# Side-chain replacements in a helical minibinder against a Bacillales integrase

The target is a site-specific integrase from Bacillales, possibly a single domain of it. Its binding site is a largely hydrophobic surface of helices and loops, with polar groups among them.

Target sequence: MIILLAATCGLRRGEAIALRWEDVNFQDKTIHIRQSYTRGEKGHIFQEPKTKAGIRVIALPQITVNALKKQRVLQAEDKLAADPAYKDLGLVTQTKNGSPVNPYYFESCWLDMLRKSGLPKIRFHDLRHTHASLLLQQNVHPKVVSERLGHSSVGITLDRYSHTYGVDYGAAQEMDIVLG

Starting binder, 65 residues: PSPKFLRRMKKVQKKIKKMRKKYKKGMKIVKRLRKEGKFREATILYLKLLIELNDVMNELWIVLH

The two are predicted to dock like this:
């Protein structure tokens, strides 16, 4: 689930871990990003985003909606199996007993499974980068991409992604369409 | 290891072998599309490969945990 959220919604790792079922709207096909699971002074804690731009609503593709419905069924089974040890924090992504996923251990296990399976090394930030790059390549307006990623300004999005394919290619293509 | 674990692991290992072949074939196409300047198609194919790979790795995760 965490990998799919990064790839299809552009979530940060801590945002994907902190997502709650109360933050998911199946009718509107949206999620509300309003907390992250980050390192505090005494371990990992749930925190609100430091900027207002980090609090955002993201529209879900149907593949992600379907995966969330499946995840909810699997968690109901885990809750029954772990009772009474289950701690219900209402998290979309959780351990077998309802605890938050430890981000470093999960990423380490994920990369180790890929290596042992003869599959490529794929990190969380590669997925968020791919998501953002795809949207810009599809001519989604940079402001819309910026808001979806939770950047406080469009400049952050442009600075990070201007070198991978060029916003200029989209602009040149539009001039060809209008003048052609 | 239980007979149930061994059956689940064997099933997942078959999926991993198929995914490796699919990933290799798919990445040859992704690289070709990028070389041809078809960046949108290349990124779409790459993302589809990652989603299928994620499904296989999730099954492995469930068997191991």
């Amino acid at each position: 689930m965490i990998i799919l959220l990064a790839a299809t919604c552009g979530l940060r790792r801590g945002e994907a871990i902190a997502l709650r079922w109360e933050d998911v709207n199946f009718q509107d096909k949206t999620i509300h990003i309003r907390q992250s699971y980050t390192r505090g002074e005494k371990g990992h804690i749930f925190q609100e985003p430091k900027t207002k731009a980090g609090i955002r609503v993201i529209a879900l593709p149907q593949i992600t909606v379907n995966a969330l419905k499946k995840q909810r069924v699997l968690q109901a089974e885990d809750k029954l199996a772990a009772d009474p040890a289950y701690k219900d924090l209402g998290l979309v992504t959780q351990t077998k007993n309802g605890s938050p996923v430890n981000p470093y251990y999960f990423e380490s296990c994920w990369l180790d499974m890929l290596r042992k399976s003869g599959l490529p090394k794929i990190r969380f930030h590669d997925l968020r980068h791919t998501h953002a790059s795809l949207l810009l390549q599809q001519n989604v307006h940079p402001k819309v991409v910026s808001e979806r990623l939770g950047h406080s300004s469009v400049g952050i999005t442009l600075d990070r992604y201007s070198h991978t394919y060029g916003v200029d290619y989209g602009a040149a293509q539009e001039m060809d369409i209008v003048l052609g | 290891p239980s007979p149930k674990f061994l059956r689940r692991m064997k099933k997942v290992q078959k999926k991993i072998k198929k995914m490796r072949k699919k990933y290799k074939k798919g990445m040859k196409i992704v690289k070709r599309l990028r070389k041809e300047g078809k960046f949108r198609e290349a990124t779409i194919l790459y993302l589809k490969l990652l989603i299928e790979l994620n499904d296989v790795m999730n099954e492995l995760w469930i068997v191991l945990h």

Every structure here is predicted, and every statement about binding is inferred from those models, with nothing measured.

Binder helix 1 lays I16, R20 and Y23 along target residues S117 to P120. Helix 2 supplies most of the interface: it begins beside target Q137 and Q138, crosses I122, L127 and L119, and ends near M113. Each mutant is built on, and compared with, the best design so far, called the reference.

## R40S

R40S, early in helix 2, ranks higher than the starting design. The arginine rests against target Q138, whereas the serine hydrogen-bonds to Q138 and to the backbone of Q137. Binder I44 also gains contact with target L134. A short polar side chain probably fits these glutamines more closely than a long charged one. This mutant becomes the reference.

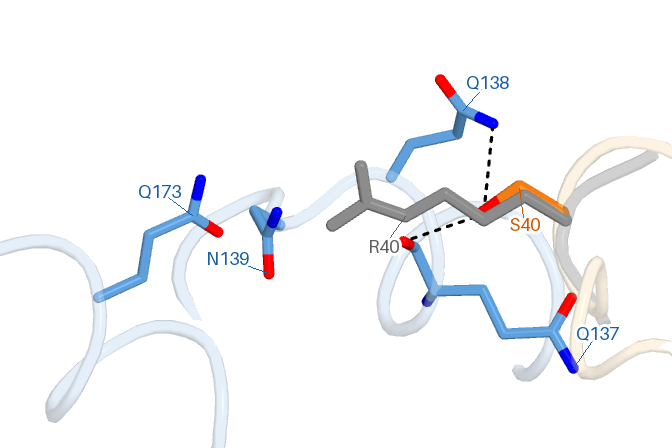
R40S beside target Q137 and Q138, with the old side chain in gray, the new one in orange and target residues in blue. In every panel, a dashed line is a polar contact in that particular model; the text goes by what most predictions agree on, which may be fewer bonds.

## L50F

L50F, in the middle of helix 2, is predicted to be harmful. The phenylalanine keeps the leucine's contacts with target I122 and L127 and adds D126 and T130. However, binder I44 loses target L134, and binder L53 loses W110 and L114. The ring seems to make room for itself at its neighbours' expense, and L50 stays.

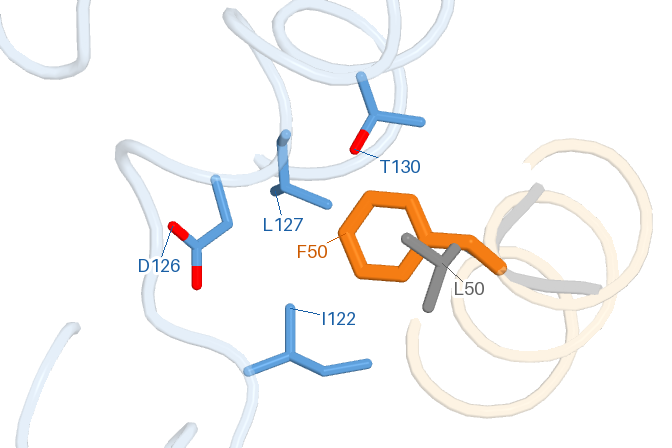
L50F with target I122, D126, L127 and T130, the old binder superposed on the new pose.

## F39N

F39N is predicted to be harmless, ranking about level with the reference. Either side chain at this helix 2 position only grazes target Q137, which may be why exchanging a ring for an amide matters so little. The replacement is not carried forward.

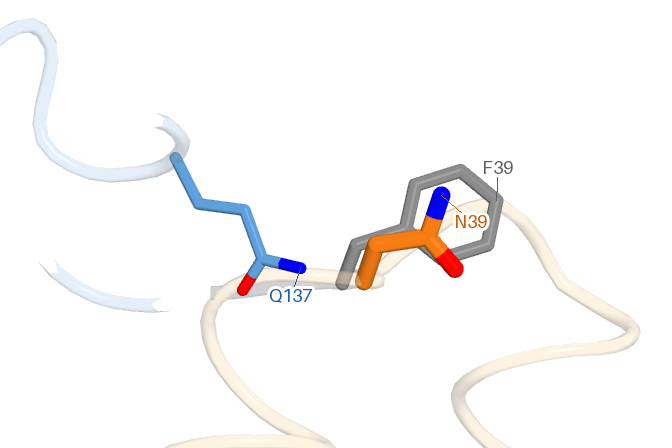
F39N next to target Q137.

## H65I

With H65I, at the binder's C-terminus, the modelled interface deteriorates. The histidine makes a backbone hydrogen bond to target K96, while the isoleucine simply leans on that lysine. Nonpolar contact appears a poor substitute for the polar link, so H65 is retained.

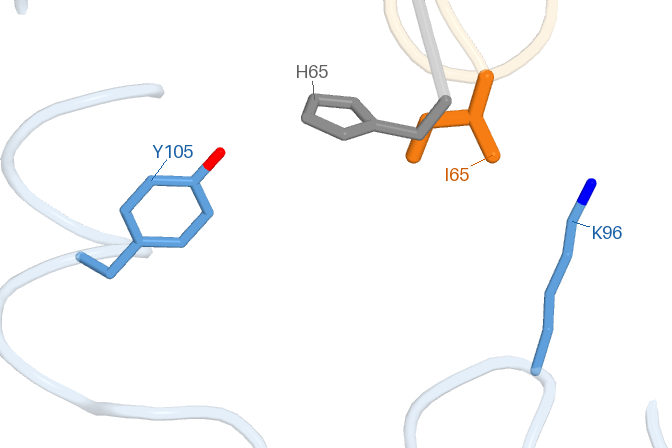
H65I with target K96 and Y105.

## R20N

R20N, in helix 1, brings a large predicted loss. The arginine hydrogen-bonds to the backbone of target S117 and lies along G118 and L119. With asparagine, the model cannot place the binder reliably, so there are no new contacts to read. Presumably the shorter side chain cannot both cover the loop and reach the backbone. The reference keeps R20.

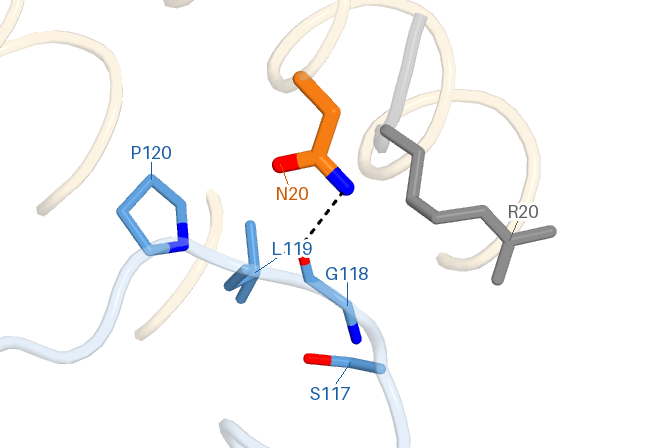
R20N at target S117, G118, L119 and P120.

## L47W/W61S

The helix 2 double mutant L47W/W61S is far less likely to bind, by the model. In the reference, L47 sits against target T130 and L134, and W61 against C109 and M113. The mutant has no dependable docking geometry. Crowding at 47, loss of aromatic surface at 61, or both could be responsible, and neither replacement is kept.

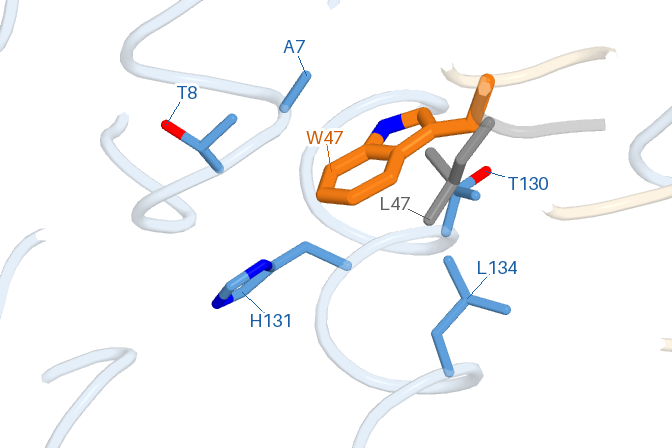
L47W among target A7, T130, H131 and L134.

## I16V/L53M

I16V/L53M ranks lower than the reference. In helix 1, the valine touches target S117 as the isoleucine does. In helix 2, the methionine retains the leucine's contacts with target L114, L119, P120 and I122 but loses W110. A more flexible side chain at 53 or a smaller one at 16 may carry a cost, though the contacts do not settle it. The pair is dropped.

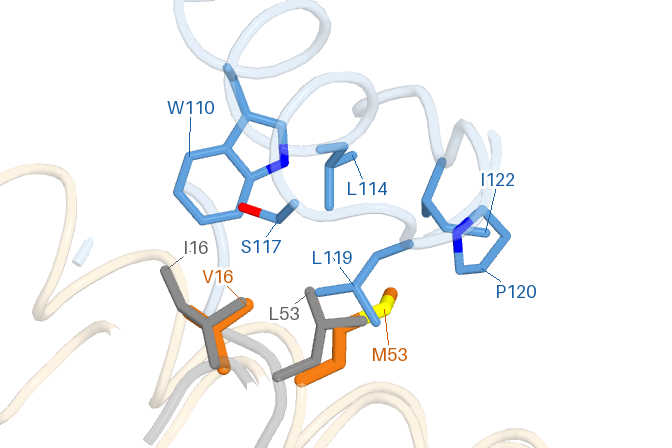
I16V and L53M with target W110, L114, S117, L119, P120 and I122.

## M19I/W61Y

M19I/W61Y leaves the ranking essentially unchanged. M19, in helix 1, only brushes target L119, and the isoleucine has no persistent contact, although binder Y23 now reaches L119. The tyrosine at 61 covers target C109 and M113 just as the tryptophan does, suggesting that another aromatic ring can serve here. The reference still carries only R40S.

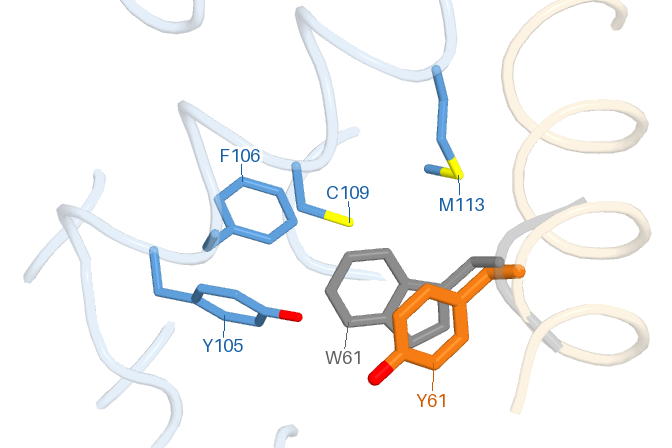
W61Y with target Y105, F106, C109 and M113.

## L53I

L53I is predicted to be helpful. The isoleucine stays against target L119, P120 and I122 and gives up W110 and L114, while the neighbouring binder N54 picks up W110. Position 53 thus touches less of the target in a design that ranks higher. Branching nearer the backbone may fit this loop better. L53I joins R40S in the reference.

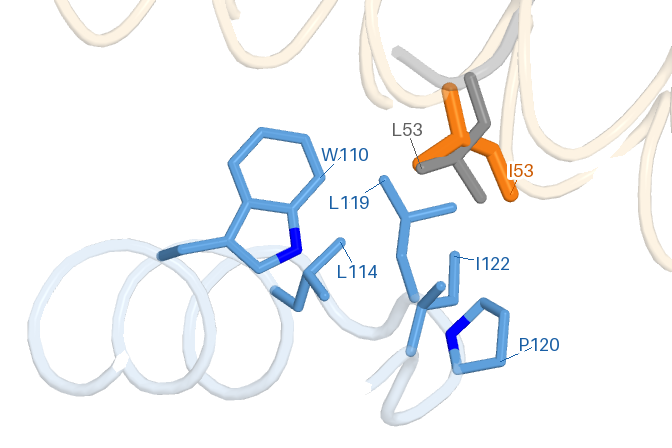
L53I among target W110, L114, L119, P120 and I122.

## R20F/S40E

R20F/S40E ranks far lower. The reference has hydrogen bonds from R20 to the backbone of target S117 and from S40 to target Q138, whereas the mutant yields no trustworthy complex. Phenylalanine cannot donate the arginine's hydrogen bond, and glutamate puts length and charge back at 40. The R20N result makes position 20 a suspect, but the two effects cannot be separated. Both replacements are discarded.

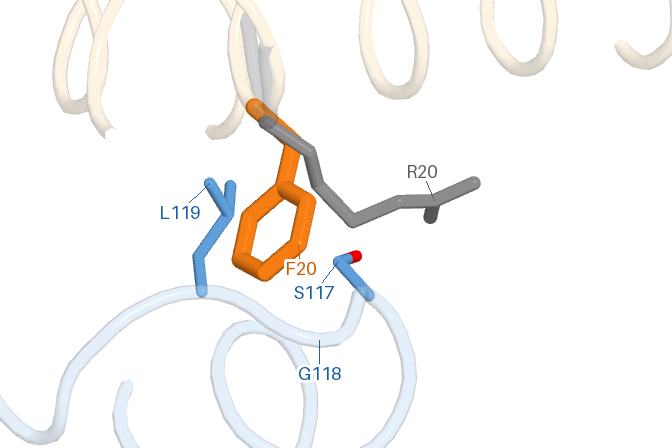
R20F with target S117, G118 and L119, the mutant superposed on the earlier design's pose.

## S40I/L50Y

With S40I/L50Y, the modelled interface deteriorates sharply. The isoleucine loses the serine's hydrogen bond to target Q138 and only skims Q137. The tyrosine keeps target I122 but trades L127 for D126 and T130.

The binder also shifts. Its L47 gains target S133 and its I51 gains T130 and L134, while its T43 and I44 leave L134 and T43 loses a hydrogen bond to Q137. As with L50F, a ring at 50 may displace the helix, although the change at 40 could contribute too. The reference stands.

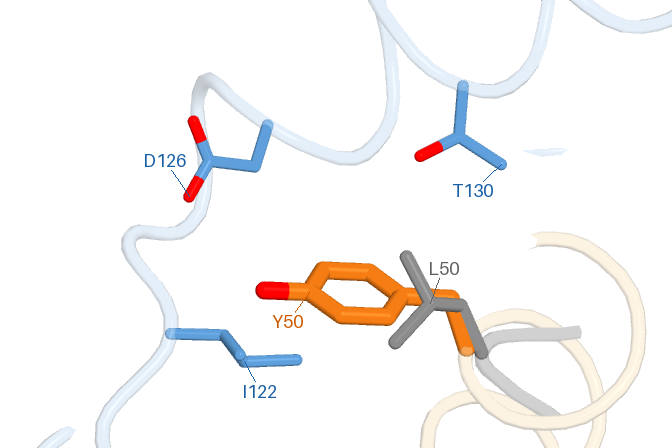
L50Y with target I122, D126 and T130, the old binder superposed on the new pose.

## N54A/L64S

N54A/L64S, both in helix 2, gives a large predicted gain. The asparagine touches target I3 and W110, whereas the alanine meets L127. The leucine at 64 lies on target M113, and the serine has no lasting partner.

The binder moves as well. Its S40 hydrogen-bonds to target Q137, I44 rests on Q137 and L47 reaches S133, while T43 and I44 leave L134 and T43 gives up its hydrogen bond to Q137. A small nonpolar residue at 54 plausibly lets the helix settle on a hydrophobic patch without burying an amide. Neither replacement is tested alone, however, so the credit belongs to the pair. Both enter the reference.

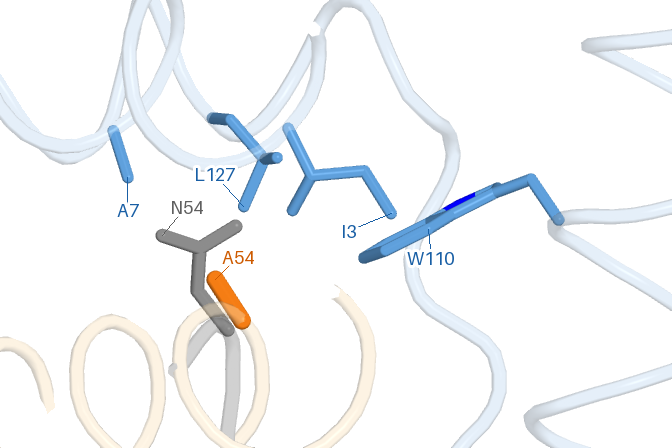
N54A with target I3, A7, W110 and L127, the old binder superposed on the new pose.

## A54L/W61Q

A54L/W61Q is predicted to be very harmful. In the reference, A54 meets target L127, and W61 now spreads across V101, Y105, F106, C109 and M113. The model finds no convincing placement for the mutant. Leucine may overfill the space at 54, and glutamine lacks the broad ring that suits the patch around 61. Either could explain the loss, and neither is kept.

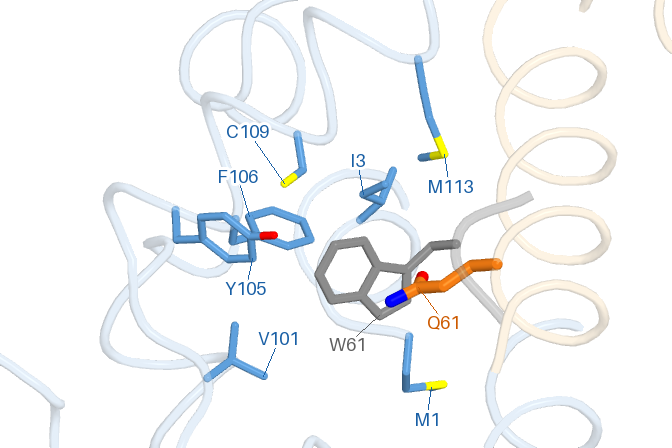
W61Q with target V101, Y105, F106, C109 and M113.

## I44E/H65E

By the model, I44E/H65E is much less likely to bind. Binder position 44 moves from target Q137 to L134. H65, which in this reference lies against target Y105 and hydrogen-bonds to it, gives way to a glutamate that touches K96 and makes a backbone hydrogen bond to it.

Elsewhere, binder M57 gains target S117, but S40 loses its bond to Q137, A54 loses L127 and W61 loses V101. Placing an acid near a lysine apparently does not repay the disturbance along helix 2. I44 and H65 remain.

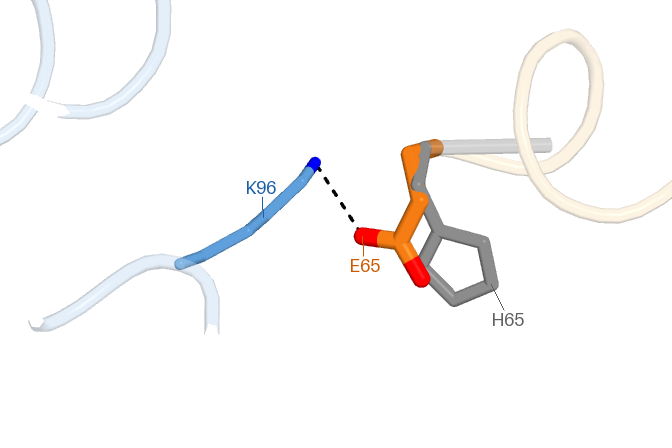
H65E beside target K96, the old binder superposed on the new pose.

## I53L/N58Y

I53L/N58Y produces a large predicted loss. Leucine at 53 regains target W110 and L114 while keeping L119, P120 and I122. Further along helix 2, N58 hydrogen-bonds to the backbone of target M1 and touches I3, whereas the tyrosine merely brushes L74.

The early part of the helix slips back toward its former arrangement: binder S40 bonds to target Q138 instead of Q137, T43 regains L134 and its bond to Q137, I44 leaves Q137 and L47 leaves S133. Leucine already ranks below isoleucine at 53 in an earlier background, and the lost bond at 58 probably adds to the cost. Neither replacement is adopted.

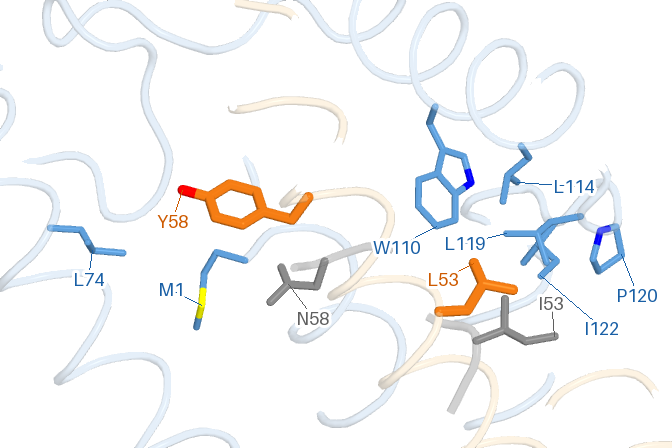
I53L and N58Y with target M1, L74, W110, L114, L119, P120 and I122.

## R40S/L53I/N54A/L64S and what the target wants

The best design overall carries R40S/L53I/N54A/L64S. It ranks far above the start, and its interface is predicted with confidence.

Final sequence: PSPKFLRRMKKVQKKIKKMRKKYKKGMKIVKRLRKEGKFSEATILYLKLLIEIADVMNELWIVSH

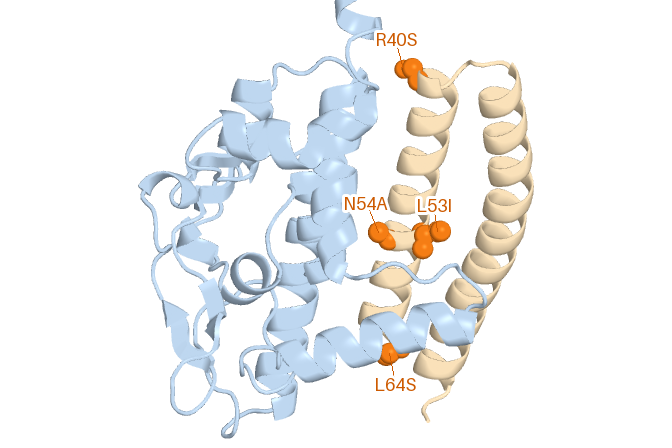
The whole final complex, with the target in pale blue, the binder in pale orange and side chains that differ from the start as orange spheres.

The predictions favor a hydrophobic face on binder helix 2 whose central side chains are modest in size. L47, L50 and I51 gather around target T130, I53 fits against L119, P120 and I122, and A54 meets L127. M57 and L60 extend this face over target M113. At binder position 61 they favor an aromatic ring, with tyrosine tolerated in the one background tested.

Around this core, they favor well-placed hydrogen-bonding side chains on the binder: R20 to the backbone of target S117, a small S40 to Q137, N58 to the backbone of M1, and H65 to Y105. Binder positions 19, 39 and 64 appear to ask for little.

They disfavor aromatic rings at 50, asparagine at 20 and isoleucine at 65. On the weaker evidence of paired replacements, they also argue against extra bulk at 40, 47, 54 or 58, phenylalanine at 20, loss of the ring at 61, and acids at 44 and 65. A side chain that touches more of the target can still lower the ranking, so each replacement is best judged by how the whole helix sits afterward.